# Side-chain substitutions in a nanobody directed at a DnaA N-terminal domain-containing protein

A surface that mixes carboxylates with exposed hydrocarbon poses a double problem: a binder must cover the nonpolar groups without stranding charges away from water. The site considered here, formed mainly by helices and strands of a DnaA N-terminal domain-containing protein from *Calidifontibacillus erzurumensis*, is such a surface. All structures and binding outcomes below are computed, and none has been measured experimentally.

Target sequence: MEKTNAKKAGTCVLYSIQKGAIDSKELQQLWTKVQNHLENQLSKQSYETWVKPTELLEINHFKRETIIAVPNEFAQDWLQSRYTKIFKEALYNVTNCCFRVIFVERKEAES

Starting nanobody (VHH): QVQLVESGGALVQPGGSLRLSCAASGFELRYVNPRWYRQAPGKEREWVAGMTFYRGRKSYEDSVKGRFTISRDDARNTVYLQMNSLKPEDTAVYYCNVRRGGEYWGQGTQVTVSS

Co-folded model of the target and the binder:
Amino acid sequence: MEKTNAKKAGTCVLYSIQKGAIDSKELQQLWTKVQNHLENQLSKQSYETWVKPTELLEINHFKRETIIAVPNEFAQDWLQSRYTKIFKEALYNVTNCCFRVIFVERKEAES
Amino acid sequence: QVQLVESGGALVQPGGSLRLSCAASGFELRYVNPRWYRQAPGKEREWVAGMTFYRGRKSYEDSVKGRFTISRDDARNTVYLQMNSLKPEDTAVYYCNVRRGGEYWGQGTQVTVSS
């Protein structure tokens, strides 16, 4: 059960880097940690409105991007405008790596 | 800052083709869903085509489906509308649009299809 800490310039640590992708279970576990971090920092109302409905769809280590599904266009625009920094900080707290946060409507993300 | 500039509108004969461009500045087009609208004289502005950034899914108003194609070039930060088999009813001012902390519109480019 050994996990290799992946580091670049000593800044980024993920529990598992599989060939080209993190699996869906690891993705969900990662997102739960990010959401728990944000729950501890936000009011109950803000958390339930803006964070609880989110889902991590992708994390791209090469581009340092995360794709986050949100319920609708209003949420996408609001989160992009107001919550980018707090999500980036939560991701940094969990992964020790800086990621861009990109919010996508849930319906656009579905095939 | 955030700016959209359409170009490529012209007078063309029915059956002709035209490619419109929408150059974006002040933001990366890669992360937004661009849309094309048009407004004919005396009519409300109507949606024509859209494209999503995440899956690249394209959608079209029924009357242009099969004739128009939306596309983008992220390196040039530009969205295109390829218009084929043009008809007089396609005559309108064409606008590009994005949502990015509010809605943004270009100035429009005139397309005239004369029979």
């Amino acid at each position: 059960m050994e996990k290799t800490n992946a580091k670049k310039a000593g800044t980024c640590v993920l529990y598992s880097i599989q060939k080209g992708a993190i699996d869906s279970k690891e993705l969900q576990q990662l997102w739960t940690k990010v959401q728990n971090h944000l729950e501890n920092q936000l009011s109950k109302q803000s958390y339930e409105t803006w964070v609880k409905p989110t889902e991590l769809l992708e994390i791209n280590h090469f581009k340092r991007e995360t794709i986050i599904a949100v319920p609708n266009e209003f949420a996408q625009d609001w989160l992009q405008s107001r919550y980018t920094k707090i999500f980036k900080e939560a991701l940094y707290n969990v992964t020790n790596c800086c990621f861009r946060v990109i919010f996508v409507e849930r319906k656009e993300a579905e095939s | 800052q955030v700016q959209l500039v359409e170009s490529g509108g012209a007078l063309v004969q029915p059956g002709g083709s035209l490619r419109l461009s929408c150059a974006a500045s002040g933001f990366e087009l890669r992360y937004v869903n661009p849309r094309w609208y048009r407004q004919a004289p005396g009519k409300e502005r109507e949606w024509v085509a859209g494209m999503t950034f995440y899956r690249g899914r394209k959608s079209y108003e029924d009357s242009v489906k099969g004739r128009f194609t939306i596309s983008r070039d992220d390196a040039r930060n530009t969205v295109y509308l390829q218009m084929n088999s043009l008809k007089p009813e396609d005559t309108a001012v064409y606008y590009c649009n994005v949502r990015r902390g509010g809605e943004y519109w270009g100035q429009g480019t005139q397309v005239t299809v004369s029979s």

Numbering is sequential along each chain and follows no antibody scheme. Substitutions are always in the nanobody, and each mutant is compared with the working design, the best one so far.

## Y54F/R55K

In CDR2, Y54 hydrogen-bonds to target E58 and the E108 backbone while resting against I67, V104 and A109. Its neighbor R55 makes backbone hydrogen bonds with target E108 and A109. With phenylalanine and lysine in their places, the predicted effect is neutral, and the starting design stays. F54 loses the hydrogen bonds but retains most of the packing, and K55 keeps the backbone bonds, which suggests that the tyrosine hydroxyl is dispensable here.

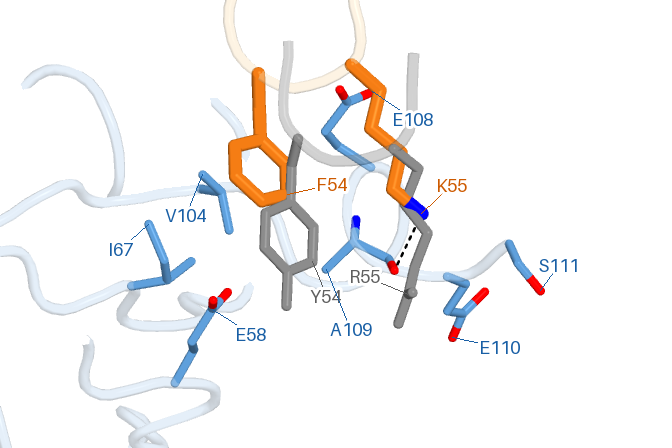
Y54F/R55K near target E58, I67, V104, E108 and A109, with old side chains gray, new ones orange and target residues blue. Dashes in these pictures mark polar contacts in a single prediction; the text follows the consensus of the predictions, so the two can differ.

## R100N

The nanobody's R100, in CDR3, only grazes target D77. The asparagine mutant is predicted to bind more weakly and is set aside. It has no reliable pose. So slight a contact does not explain this, although removing a positive charge near an acidic surface may matter.

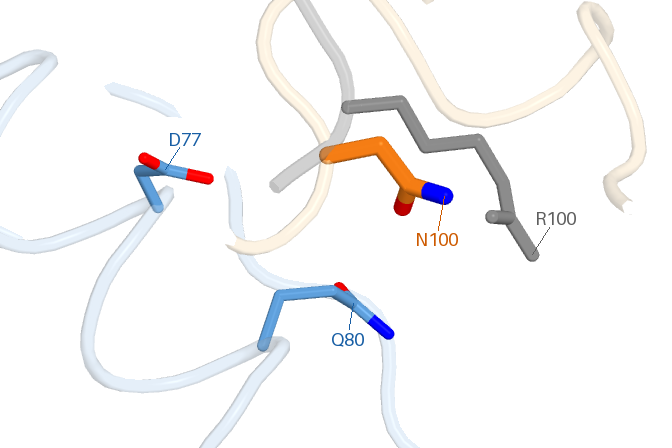
R100N beside target D77 and Q80.

## F53M

F53 of CDR2 lies against target I102 and V104. The predicted effect of methionine is negative, so phenylalanine stays. No dependable complex emerges, perhaps because the starting interface relies on a rigid ring against these branched side chains.

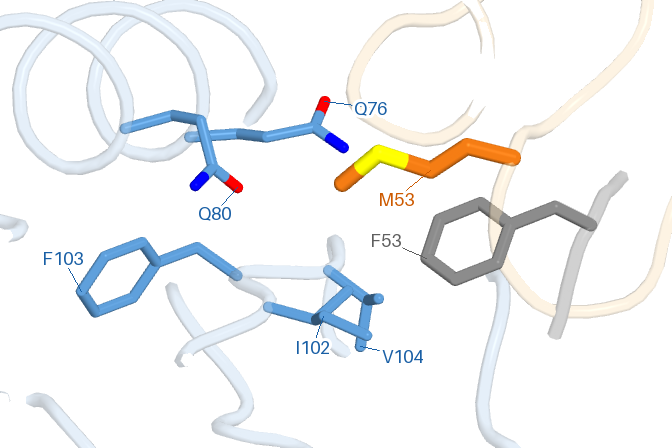
F53M with target Q76, Q80, I102, F103 and V104.

## L29V/R55G

L29 in CDR1 has no persistent contact with the target, whereas R55 bonds to the backbone at target E108 and A109. This pair is predicted to bind more weakly and is dropped. Its placement is uncertain. Glycine could loosen CDR2, or valine could alter how CDR1 folds.

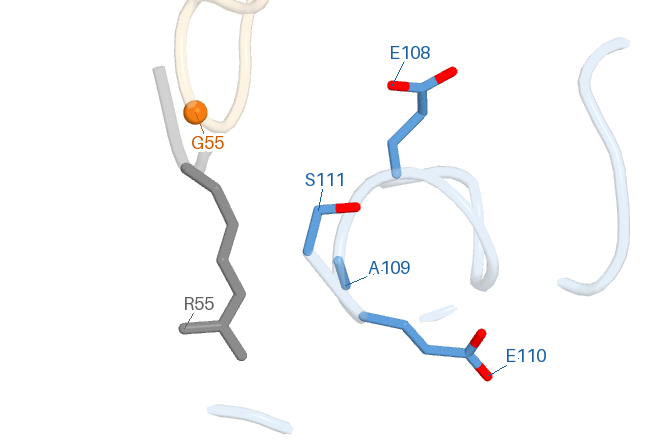
R55G near target E108, A109, E110 and S111.

## Y31I/G101K

Y31 in CDR1 hydrogen-bonds to target E65 and leans on I102, while the backbone of G101 in CDR3 bonds to target D77. The predicted effect of the pair is positive, and it becomes the working design. I31 now meets the target's R100, K101 lies against target Q80, and nanobody N33 gains a hydrogen bond to target E108. A compact branched residue may fit the strand surface better, or the added charge may help; this mutant cannot distinguish them.

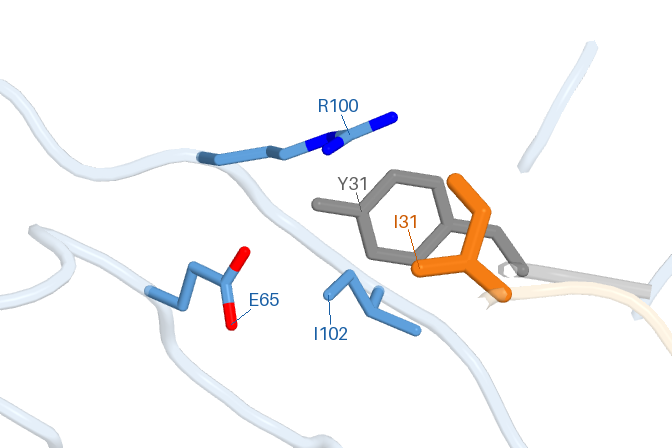
Y31I with target E65, R100 and I102.

## T52S/R99N

T52 in CDR2 touches target E108, and R99 in CDR3 forms salt bridges with target E73 and D77. The mutant is predicted to bind much more weakly and is discarded. No credible pose is found. Neutral asparagine cannot replace those ion pairs, a plausible cause, though the threonine methyl is lost too.

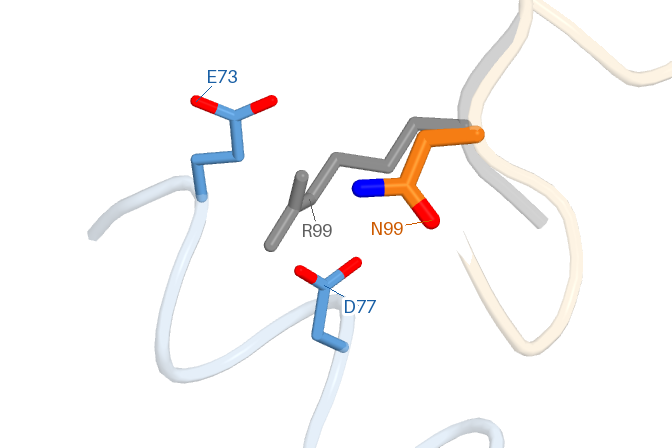
R99N, laid onto the earlier design's pose, near target E73 and D77.

## R99Y

Here R99, the partner of target E73 and D77, is replaced alone. The predicted effect is strongly negative, and arginine is kept. The complex cannot be placed reliably, suggesting that bulk and a hydroxyl are poor replacements for positive charge beside this acidic helix.

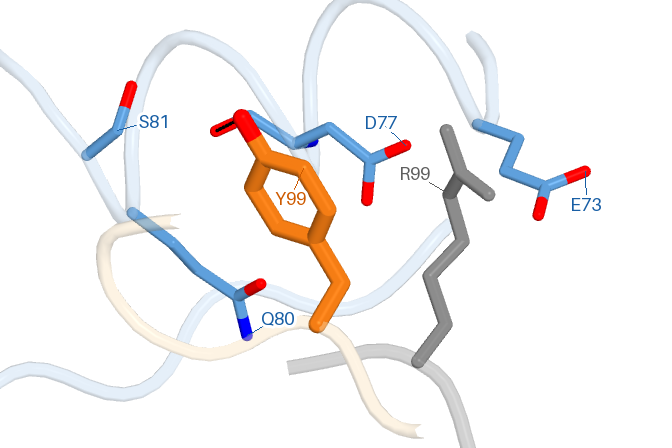
R99Y with target E73, D77, Q80 and S81.

## Y54I/K101L

In the working design, Y54 covers target L57, I67 and A109, and K101 rests on target Q80. With isoleucine and leucine, the nanobody is predicted to bind far more weakly, so neither is adopted. The binding mode is unresolved. Since phenylalanine was tolerated at 54, the patch may need an aromatic ring, but leucine beside the polar helix could also be responsible.

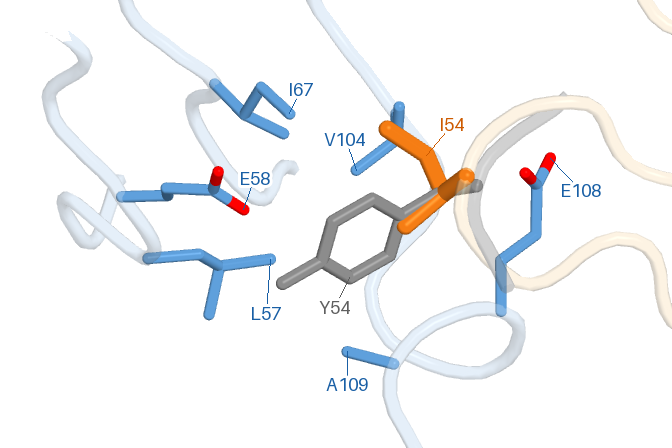
Y54I, laid onto the earlier design's pose, among target L57, E58, I67, V104, E108 and A109.

## R57P

R57 of CDR2 hydrogen-bonds to the backbone of target K107 and E108. Proline has a large negative predicted effect and is not retained. No well-defined pose remains. Proline offers no hydrogen-bond donor and restricts the backbone, either of which might disrupt this contact.

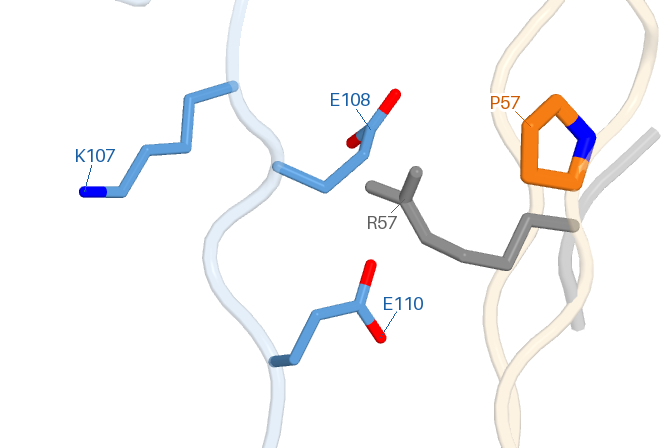
R57P near target K107, E108 and E110.

## F53L/R99T

F53 now contacts target I67, I102 and V104, while R99 pairs with target E73 and D77. The predicted effect is again strongly negative, leaving the working design unchanged. The mutant has no trustworthy pose. Losing R99 was already costly on its own, so little can be inferred about leucine.

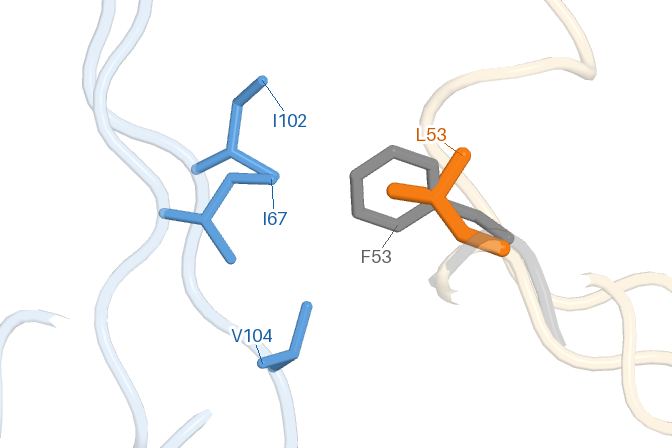
F53L, laid onto the earlier design's pose, against target I67, I102 and V104.

## R30Y/R55H

R30 in CDR1 forms a salt bridge with target E65 but sits near the target's positive K63 and R100. R55 touches target A109 and bonds to its backbone. This mutant is predicted to bind much more weakly and is rejected. Its pose is undetermined; any relief of repulsion is presumably outweighed by losing the arginines' favorable interactions.

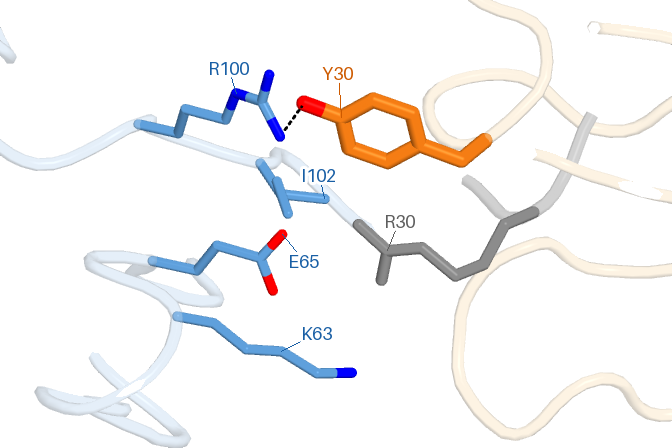
R30Y with target K63, E65, R100 and I102.

## T52K/K101G

T52 rests against target E108 and K101 against target Q80. With lysine at 52 and glycine restored at 101, the nanobody is predicted to bind more tightly, and this becomes the working design. K52 forms salt bridges with target E73 and E105 while still touching E108, and G101 recovers its backbone bond to target D77. Net charge is unchanged, so the gain may come from placing the lysine among carboxylates, although the restored glycine could contribute.

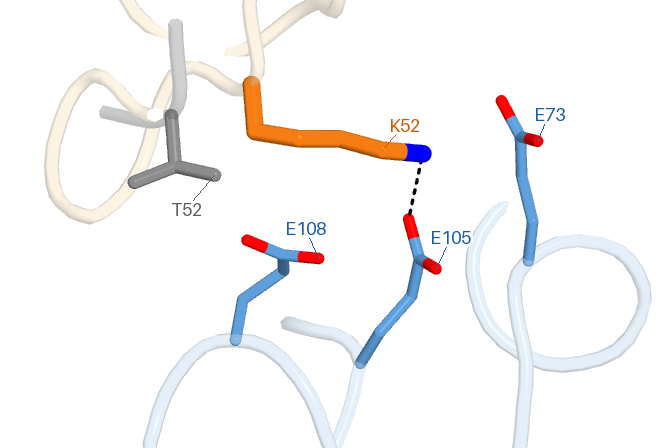
T52K among target E73, E105 and E108.

## K52N

K52, which links target E73 and E105, is now changed by itself. The predicted effect is strongly negative, so lysine stays. N52 hydrogen-bonds to the side chain and backbone of target E108, but the salt bridges disappear. Neutral hydrogen bonds appear to be poor compensation for a long, charged side chain in this cluster.

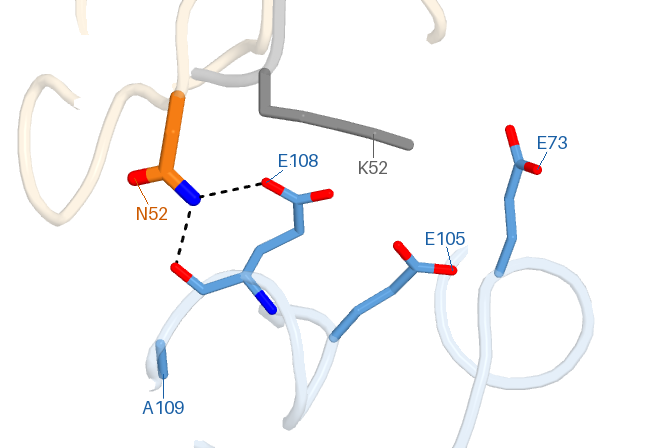
K52N with target E73, E105, E108 and A109.

## R55K

R55 lies against target A109 and bonds to its backbone. Lysine leaves predicted binding essentially unchanged, and the working design keeps arginine. K55 preserves the hydrogen bond, so either long, basic side chain seems adequate.

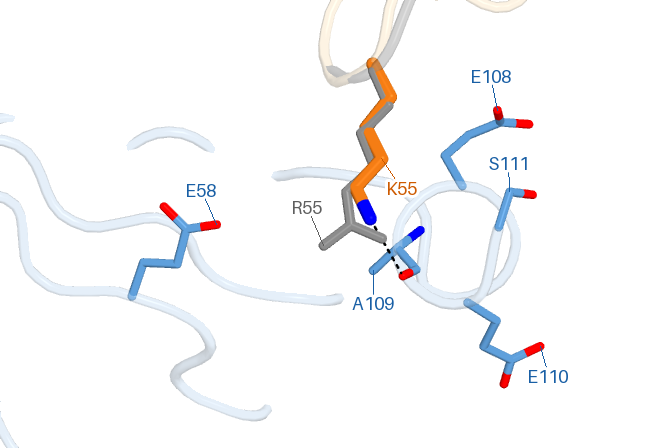
R55K near target E58, E108, A109, E110 and S111.

## F53M in the Y31I/T52K background

F53 touches target I102 and V104, as it did at the start. This time the methionine mutant is predicted to bind more tightly, and it becomes the working design. M53 contacts only target V104, so the contacts do not explain the gain. Because the same substitution was unfavorable earlier, its value evidently depends on context: a flexible side chain may fit once I31 and K52 are present.

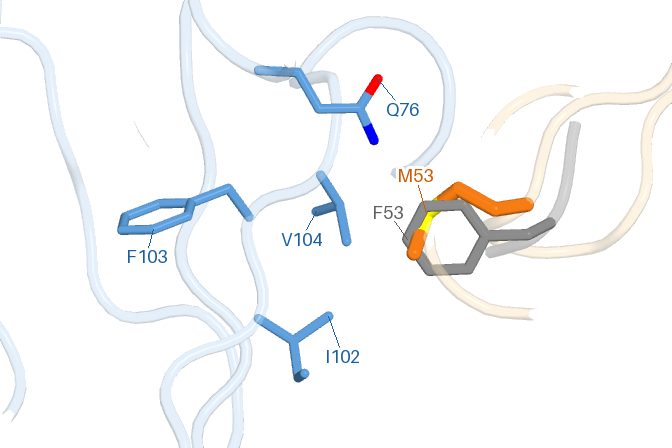
F53M with target Q76, I102, F103 and V104.

## R30Y/G101S

R30 pairs with target E65 amid nearby positive charges, and the G101 backbone bonds to target D77. The predicted effect is strongly negative, and the mutant is dropped. Y30 hydrogen-bonds to the target's R100 and S101 keeps the D77 bond, but the pose shifts. Nanobody E28 loses its salt bridge to target R100, and M53 leaves target V104. The R30 salt bridge may help position the nanobody, though tyrosine is never tested alone.

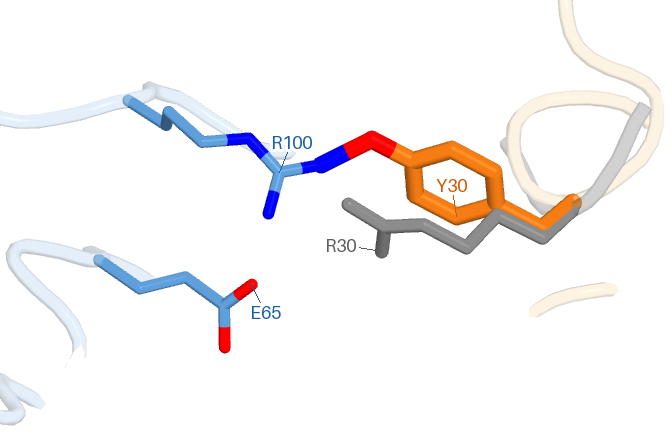
R30Y beside target E65 and R100.

## R55A/R100K

R55 contacts target A109, and the nanobody's R100 makes a backbone hydrogen bond with target D77. This pair is predicted to bind more weakly and is not carried forward. A55 merely brushes target E108, K100 makes only glancing contact with target D77 and S81, and nanobody N33 loses its bonds to target Q76 and E105. Either substitution could account for the looser interface.

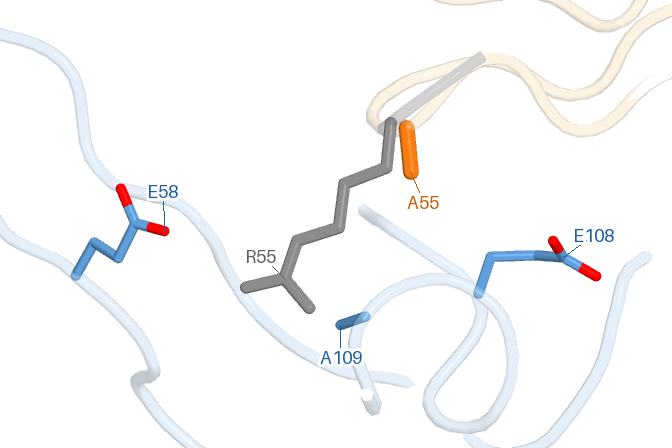
R55A near target E58, E108 and A109.

## K52Y/R57Y

K52 forms salt bridges with target E73 and E105, while R57 now pairs with target E108, close to K107. With tyrosine at both positions, the nanobody is predicted to bind far more weakly, and the working design stands. No convincing pose is obtained, probably because CDR2 loses charges that complement the glutamates.

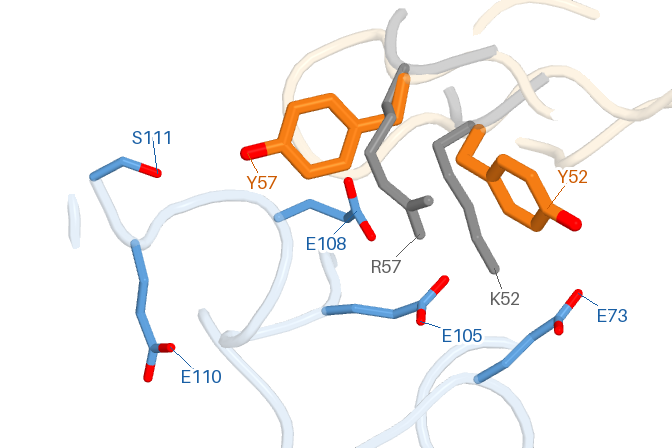
K52Y/R57Y, laid onto the earlier design's pose, near target E73, E105, E108, E110 and S111.

## The final design and the needs of the site

The best design overall carries Y31I/T52K/F53M. It is predicted to bind much more tightly than the starting nanobody, and its interface is modelled with confidence.

Final sequence: QVQLVESGGALVQPGGSLRLSCAASGFELRIVNPRWYRQAPGKEREWVAGMKMYRGRKSYEDSVKGRFTISRDDARNTVYLQMNSLKPEDTAVYYCNVRRGGEYWGQGTQVTVSS

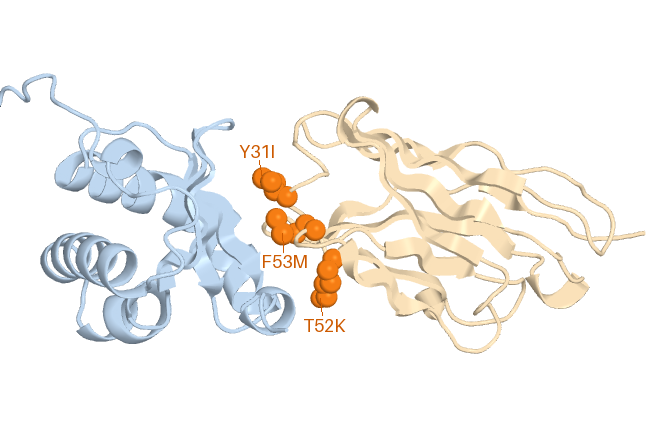
The final complex, with the target pale blue, the nanobody pale orange and side chains that differ from the start as orange spheres.

The predictions chiefly favor positive charge placed at the target's carboxylates. K52 reaches target E73 and E105, supported by nanobody R35 at E73 and the hydrogen bonds of nanobody N33. R57 meets target E108, R30 meets target E65, and nanobody E28 supplies the opposite charge for the target's R100. Arginine is also favored at nanobody positions 99 and 100, although R99 shows no steady contact in the final model and R100 bonds through its backbone, alongside G101, to target D77.

The nonpolar surface is best served by isoleucine at 31 against target I102, an aromatic ring at 54 over target I67, V104 and A109, and methionine at 53 against target V104, the last only in the I31/K52 background. Position 55 accepts arginine or lysine beside target A109.

The predictions disfavor neutral replacements for K52, R99 and nanobody R100, and proline at 57. Less certainly, since these were tested only in pairs, they argue against tyrosine at 30, isoleucine at 54, and small residues or histidine at 55.